# Mutational analysis of a minibinder against an Imm8 family immunity protein

The target is an Imm8 family immunity protein from Wielerella bovis.

Target sequence: MLIPELKKISCLDYDLTEFPPEIRDNFCILLILKIGFAGKTNMDTFNVAVCSPKWLANHLEKPQSGRHMIIMQSFDFPELLILIRRILNHCQAETESLAIQKMTRYFAWELEDTSSLCYPYFYF

Starting binder sequence: NMEEAILEIKLYLVKQYYKILKKAINKVDEEREKAEKKLKKDKKDKKAKEKVEALSIAIAILQILIDIADILRQLIYRMLRKVKKKNN

Here is the predicted structure of the unmutated complex.
Amino acid sequence: MLIPELKKISCLDYDLTEFPPEIRDNFCILLILKIGFAGKTNMDTFNVAVCSPKWLANHLEKPQSGRHMIIMQSFDFPELLILIRRILNHCQAETESLAIQKMTRYFAWELEDTSSLCYPYFYF
Amino acid sequence: NMEEAILEIKLYLVKQYYKILKKAINKVDEEREKAEKKLKKDKKDKKAKEKVEALSIAIAILQILIDIADILRQLIYRMLRKVKKKNN
Repeated sequence: MLIPELKKISCLDYDLTEFPPEIRDNFCILLILKIGFAGKTNMDTFNVAVCSPKWLANHLEKPQSGRHMIIMQSFDFPELLILIRRILNHCQAETESLAIQKMTRYFAWELEDTSSLCYPYFYF
Repeated sequence: NMEEAILEIKLYLVKQYYKILKKAINKVDEEREKAEKKLKKDKKDKKAKEKVEALSIAIAILQILIDIADILRQLIYRMLRKVKKKNN
């Protein structure tokens, strides 16, 4: 069984280790996840939106699918990492292709067609 | 809306560039794996060692370019989100 490994996690606007306290319970950020497998240098990029319920209540105008979203009451980087790694362990598979297929249930894969505007961060 | 259309074109171009970079890094990685297998069979194969080193450098450079493309894509997503909300 191949288990996907989180190699790098970042977001454009914030240092995730020094997240601003003033928006800790009122945020929506887009994560960049670099995910690979042991012994391989190649990585795939995934995106996931992380939103708090307070932010959603103030910004959600039309129904949205929760696909490719993580909802957390307040930003907590260790807890976010625990959840992401638990999801990756759940995505283990016999092949890299199958593991990537499982991961696309939770995270937007780099080569997924976004021309149809299915990306939740895009719609908020 | 013209602003939205321009951003959609920019997003498309960045995605095409990203696809080219991914194809390139995958091909370079395949060649590196072949060279590593040769080196494993004959640890004194100087040509295989030099090829692994050169291709590893190429992969590192391509990864930097991919990271830049990821940032550009995320910036364009943000701009499109603002424009689409304004035109809502």

All structures and outcomes here are a model's predictions, and none is an experimental measurement.

## The second helix and the contact with target K40

The first mutant is D70N, in helix 2 of the binder, where D70 forms a salt bridge with target K34 and both hydrogen-bonds to and rests against target T45. The mutation is predicted to weaken binding, so the starting design remains the current lead. The mutant cannot be placed reliably on the target. Asparagine drops the charge but stays polar, and may give up the salt bridge without offering anything in return.

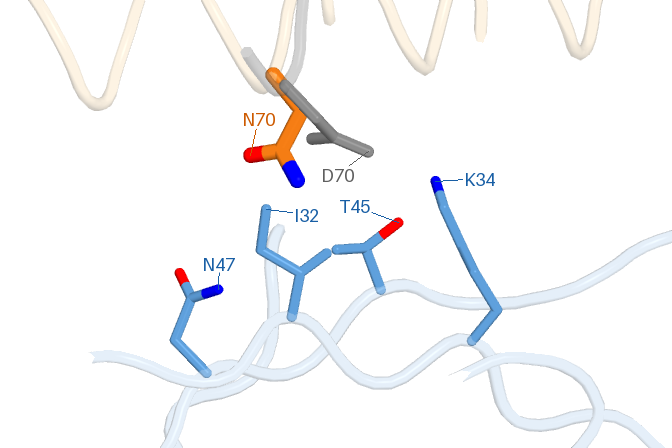
D70N is shown with target I32, K34, T45 and N47, with the old side chain gray, the new one orange and target residues blue. Dashes in these pictures mark polar contacts in a single prediction; the discussion ignores those that don't recur across predictions.

L75A shortens a helix 2 leucine that lies against target L12. Predicted affinity decreases, and the leucine is kept. No dependable binding mode emerges, perhaps because alanine supplies too little nonpolar surface near L12 or gives less support to the binder's own fold.

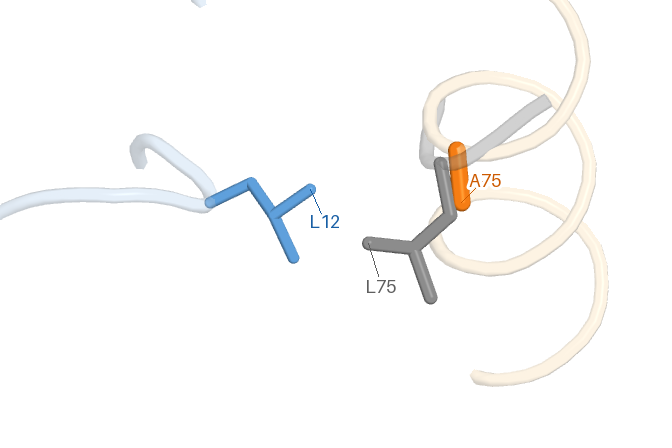
L75A is shown with target L12.

K84E reverses a charge near the end of helix 2, where the lysine only grazes target L117 and F122. Predicted binding is essentially unchanged, and the mutation is not retained. E84 just brushes target S116, which suggests a position too peripheral for charge to matter much.

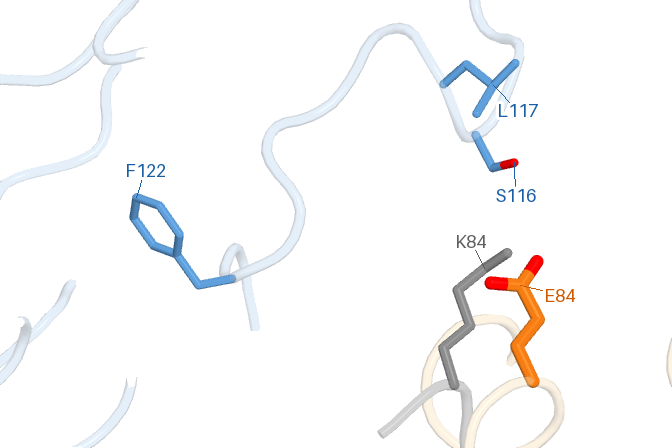
K84E is shown with target S116, L117 and F122.

K84N replaces the same lysine, and its faint contact with L117 and F122, with a short neutral amide. Predicted affinity again holds level, and K84 stays. N84 makes no persistent contact with the target, so this position appears to contribute little.

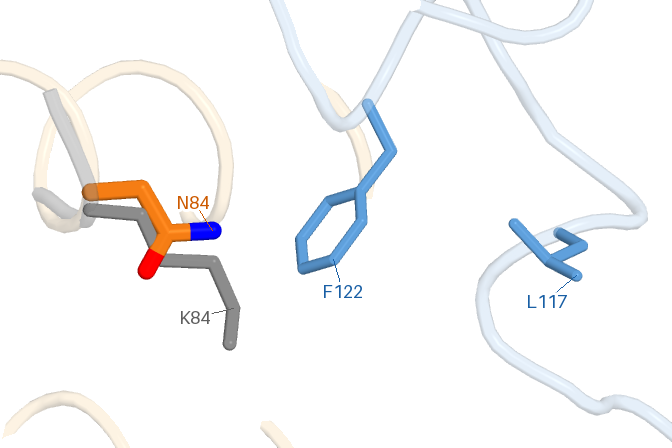
K84N is shown with target L117 and F122.

In helix 1, E33Q neutralizes a glutamate that forms a salt bridge with target K40. There is no appreciable predicted gain or loss, and the current lead stands. Q33 has no lasting target contact. The bridge seems dispensable, as ion pairs exposed to water often are.

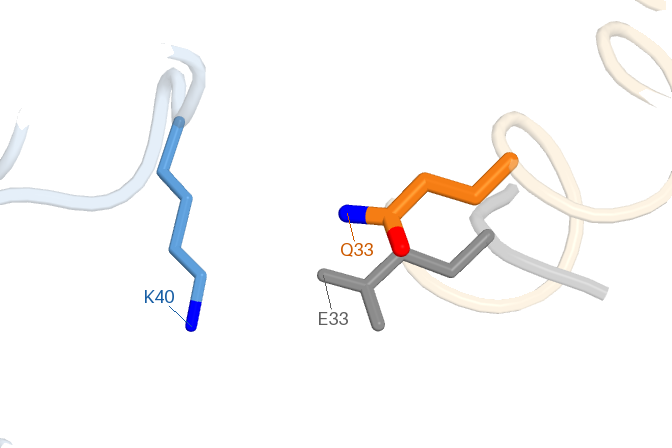
E33Q is shown with target K40.

R78E changes a helix 2 arginine that lies along target L12 and pairs with target D13. The result is a large predicted loss, and the mutation is discarded. The model finds no convincing arrangement for the complex. Glutamate would face D13 with a like charge, probably turning an attraction into a repulsion.

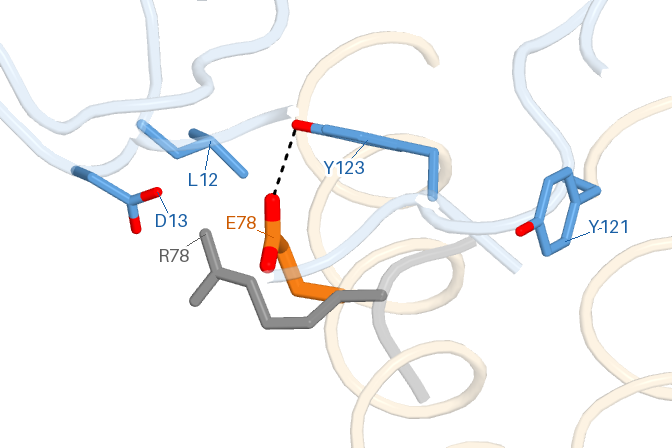
R78E is shown with target L12, D13, Y121 and Y123.

The next mutant combines E8V, K19M, D70N and K84I. E8, K19 and K84 have only glancing contacts, with target L117, L111 and the L117/F122 pair respectively, while D70 engages K34 and T45. Together the mutations are predicted to weaken binding, and none is kept. The placement of the binder is uncertain. D70N gives a predicted loss alone and could account for this one, but the effects of the other three cannot be separated.

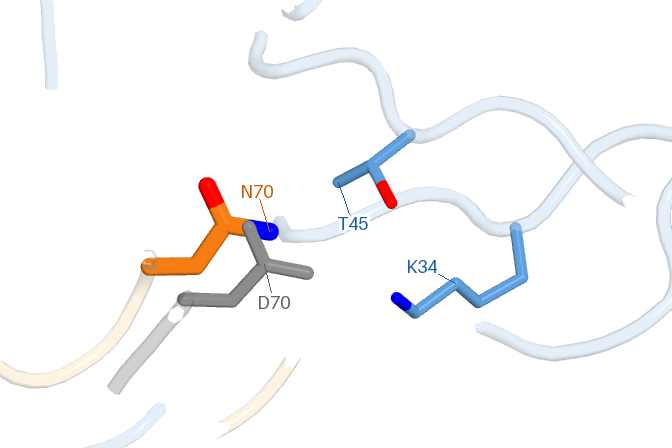
The D70N mutation of this mutant is shown with target K34 and T45.

## The target's strands and flanking loops

Q74I alters a helix 2 glutamine that sits against L30 and I32 on a target strand. Predicted affinity increases, and this mutant becomes the current lead. I74 keeps those contacts and also reaches target L12, which now touches binder I71 instead of L75. A branched hydrocarbon probably suits this nonpolar patch better than an amide, which is costly to bury without hydrogen-bond partners.

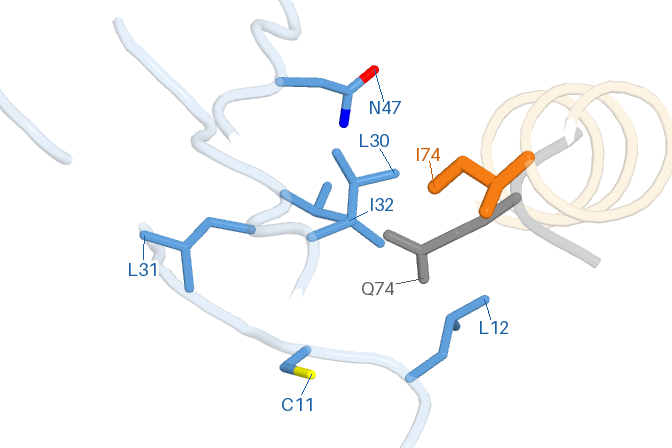
Q74I is shown with target C11, L12, L30, L31, I32 and N47.

K15Y, D67W, I74L and Y77M are then introduced together. In the current lead, K15 skims target T114, D67 pairs with K34, I74 covers L12, L30 and I32, and Y77 lies against Y119 and F122. The set gives a predicted loss and is not adopted. The binder shifts: Y15 hydrogen-bonds to the backbone of target E110, W67 finds no stable partner, L74 retains only L12, and M77 meets L12 and F124. Binder R81 gains a salt bridge to target D13, but D29 loses its hold on target T41, and D70 on T45. Reduced contact with the strands may outweigh the additions, although no single mutation can be blamed.

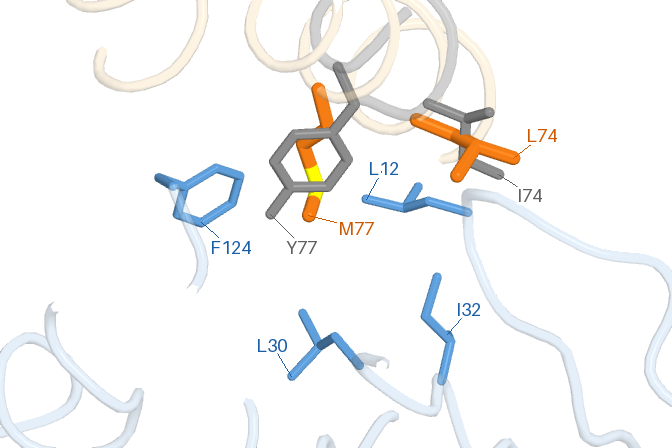
Y77M and I74L are shown with target L12, L30, I32 and F124, with the old binder laid onto the new pose.

Another mutant carries K15R, D67Q, R78Y and R81E. K15 is marginally in contact with target T114, D67 and R78 form salt bridges with K34 and D13, and R81 touches F122 and F124 and hydrogen-bonds to the F124 backbone. Predicted affinity falls sharply, leaving the current lead in place. No trustworthy complex is obtained. Removing both salt bridges is a plausible cause, consistent with R78E, but their shares are unresolved.

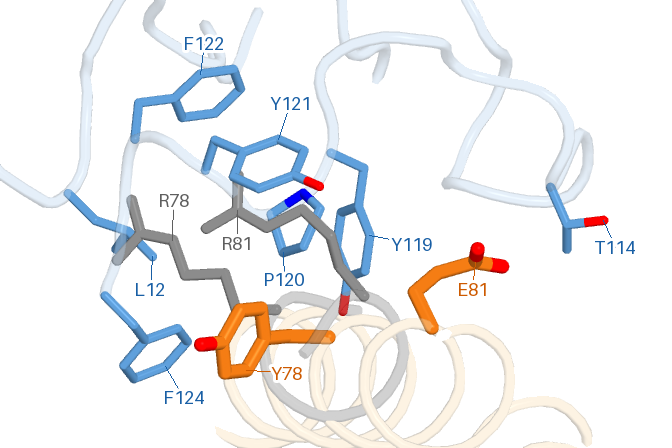
R81E and R78Y are shown with target L12, T114, Y119, P120, Y121, F122 and F124.

D70V puts a small hydrophobic residue in place of the aspartate that binds target K34 and T45. It is predicted to strengthen binding greatly and joins Q74I in the current lead. V70 nestles against target I32, T45 and E110. Binder R73 gains a salt bridge with E110, while binder Y18 loses its hydrogen bonds to T45 and E110, and binder K22 replaces K19 against target L111. Valine probably extends the nonpolar surface begun by I74 and removes an acid from beside E110. Asparagine also removes the charge but offers no such surface, which may explain its opposite outcome in the starting design.

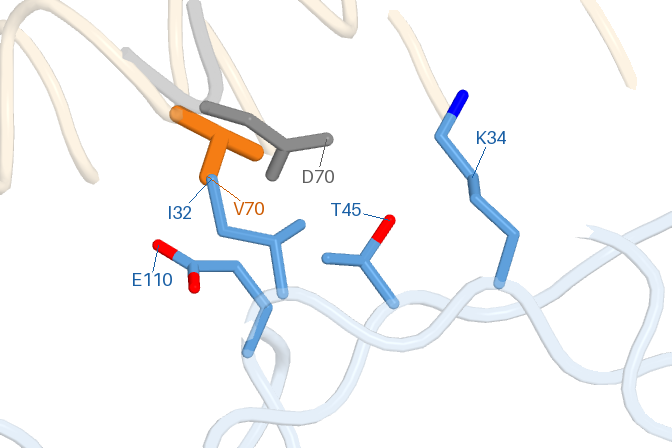
D70V is shown with target I32, K34, T45 and E110.

Y18F, K19R, R73Q and R78I form the next mutant. Y18 rests on target E110 and L111, and K19 lightly contacts L111 and D113. R73 hydrogen-bonds to target N47, pairs with E110 and touches Y119, while R78 pairs with D13. A large predicted loss follows, and the set is dropped. F18 keeps only E110, R19 grazes E112, Q73 moves to L111, and I78 turns to Y121 and F122. Binder K22 picks up a salt bridge with E110, but V70 loses I32 and E110. The loss of both arginines' salt bridges, along with poorer seating of V70, may be responsible, though no mutation is isolated.

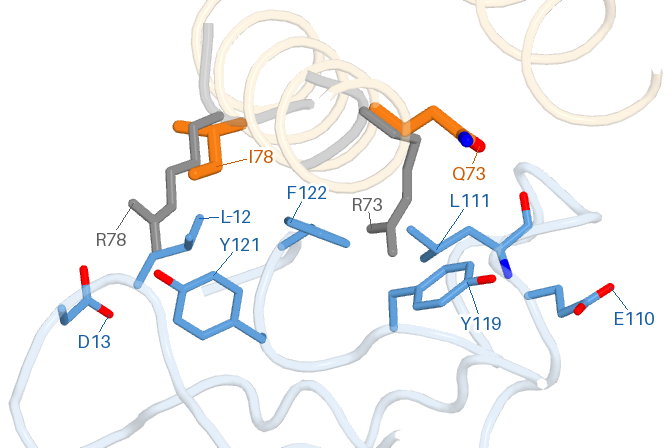
R78I and R73Q are shown with target L12, D13, E110, L111, Y119, Y121 and F122.

R81Q replaces a helix 2 arginine that by now only skirts target Y121, F122 and F124. Predicted affinity is about the same, and the current lead is unchanged. Q81 settles against Y121, so a positive charge appears unnecessary at this aromatic edge.

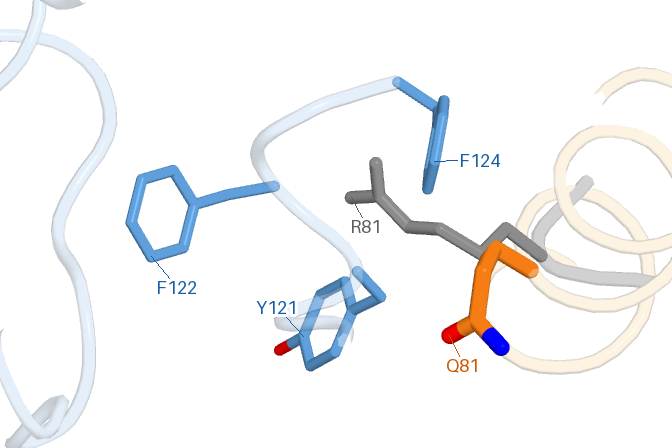
R81Q is shown with target Y121, F122 and F124.

R73W substitutes a bulky aromatic for the arginine that engages target N47, E110 and Y119. It is predicted to weaken binding and is not carried forward. W73 leans on N47 and L111, and the binder moves. Binder Y18 regains its hydrogen bonds and K22 pairs with E110, but contacts are lost between binder V70 and target T45, K22 and L111, and N26 and N42. Tryptophan cannot reproduce the salt bridge, and its bulk may push the helix out of position.

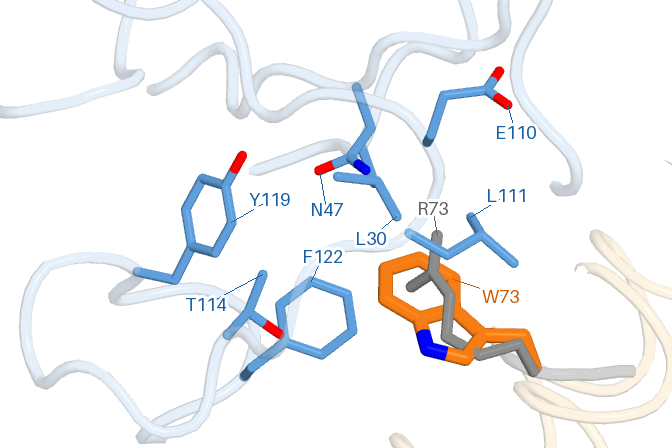
R73W is shown with target L30, N47, E110, L111, T114, Y119 and F122.

## The first helix and the loops around target N42 and D113

N26D, D29H, Q63E and R81Q are combined next. In helix 1, N26 and D29 hydrogen-bond to target N42 and T41 respectively. In helix 2, Q63 is barely within reach of target K34, T41 and M43, as R81 is of Y121, F122 and F124. The combination gives a predicted gain, and all four enter the current lead. D26 preserves the bond to N42, while H29 bonds to T41 and lays its ring against T41 and N42. E63 brushes M43, Q81 meets Y121, and binder K19 regains target L111. Histidine's added surface is a possible contributor, but only R81Q has been examined alone, with little predicted effect.

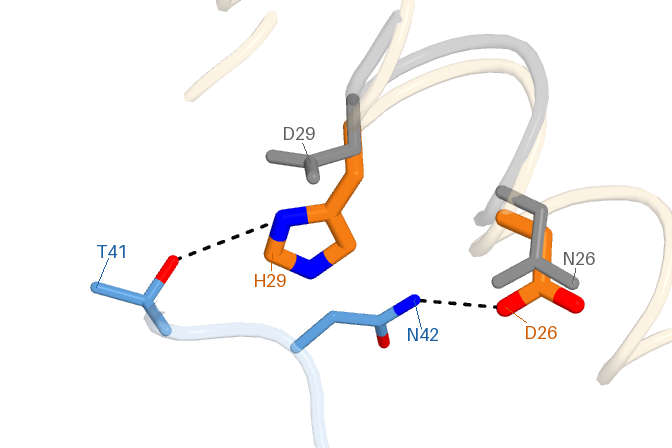
D29H and N26D are shown with target T41 and N42.

K15D reverses the charge of a helix 1 lysine that has no consistent target contact in the current lead. Predicted affinity decreases, so K15 is retained. D15 touches target T114 and binder R73 draws against E110, but binder K19 loses both L111 and its salt bridge to D113. An added acid may be unwelcome near target E110, E112 and D113, or may divert K19 from the target.

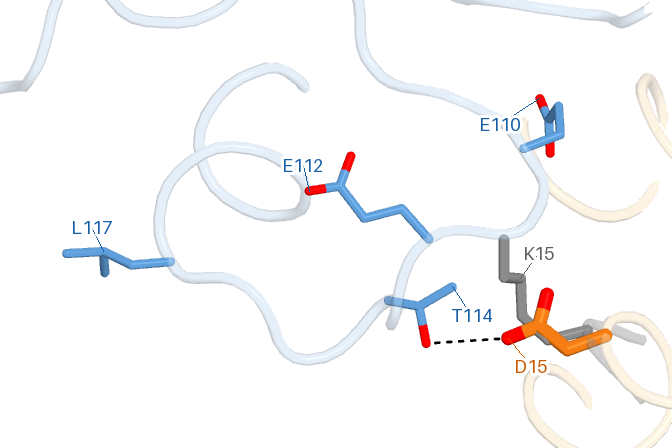
K15D is shown with target E110, E112, T114 and L117.

K19R, D26E, I66K and Q81N are made in one mutant. K19 lies against target L111 and D113 and forms a salt bridge with the latter, D26 hydrogen-bonds to N42, I66 grazes K34 and T45, and Q81 contacts Y121. Binding is predicted to weaken greatly, and the set is rejected. R19 keeps only L111, E26 scarcely reaches N42, and N81 touches F122 and bonds to the Y121 backbone. K66 hydrogen-bonds to the backbone of target M43, while binder K22 loses that bond. These loop contacts may depend on precise side-chain length, and K66 may displace K22, but the causes cannot be disentangled.

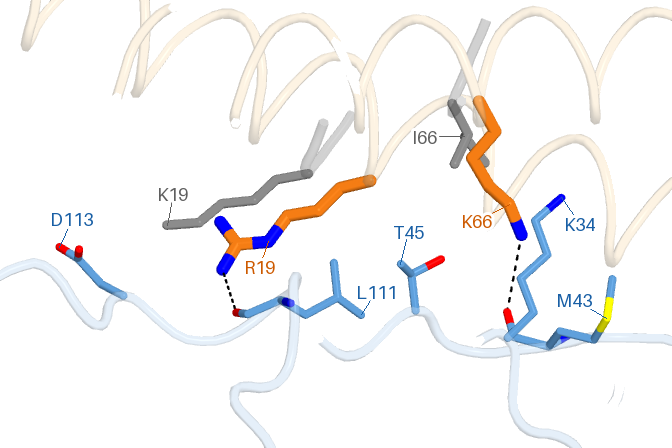
K19R and I66K are shown with target K34, M43, T45, L111 and D113.

## The interface as a whole

The best design carries N26D, D29H, Q63E, D70V, Q74I and R81Q. Its interface is modelled with confidence, and its predicted binding is far stronger than that of the starting design.

Final binder sequence: NMEEAILEIKLYLVKQYYKILKKAIDKVHEEREKAEKKLKKDKKDKKAKEKVEALSIAIAILEILIDIAVILRILIYRMLQKVKKKNN

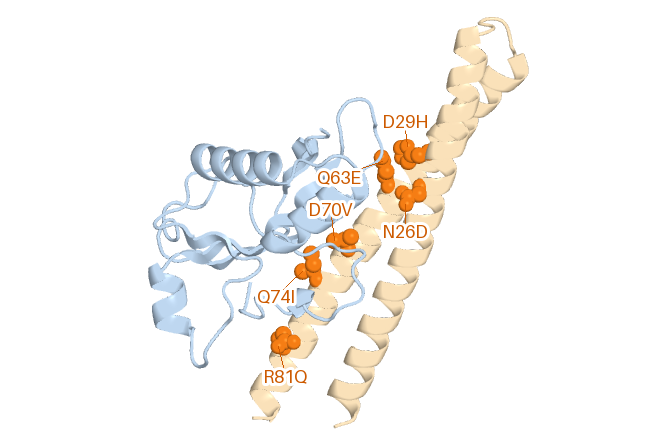
The final complex is shown with the target pale blue, the binder pale orange and side chains that differ from the start as orange spheres.

The predictions favor a nonpolar center on helix 2, with branched side chains at binder positions 70 and 74. Together with I71, these cover target L12, L30, I32 and T45. Around that center they favor arginine at 78 for target D13 and at 73 for N47 and E110. D67 pairs with target K34, although its value is never tested alone.

On helix 1, the favored design sets Y18, K19 and K22 against target L111, with the lysines pairing with D113 and D44. D26, H29 and R32 supply hydrogen bonds to target T41 and N42. These assignments rest on modelled contacts and, for some positions, combined mutants.

Binder positions 33, 81 and 84 tolerate the single substitutions tried. The predictions argue against acids at 15 and 78, asparagine at 70, tryptophan at 73 and, at least in the starting design, alanine at 75.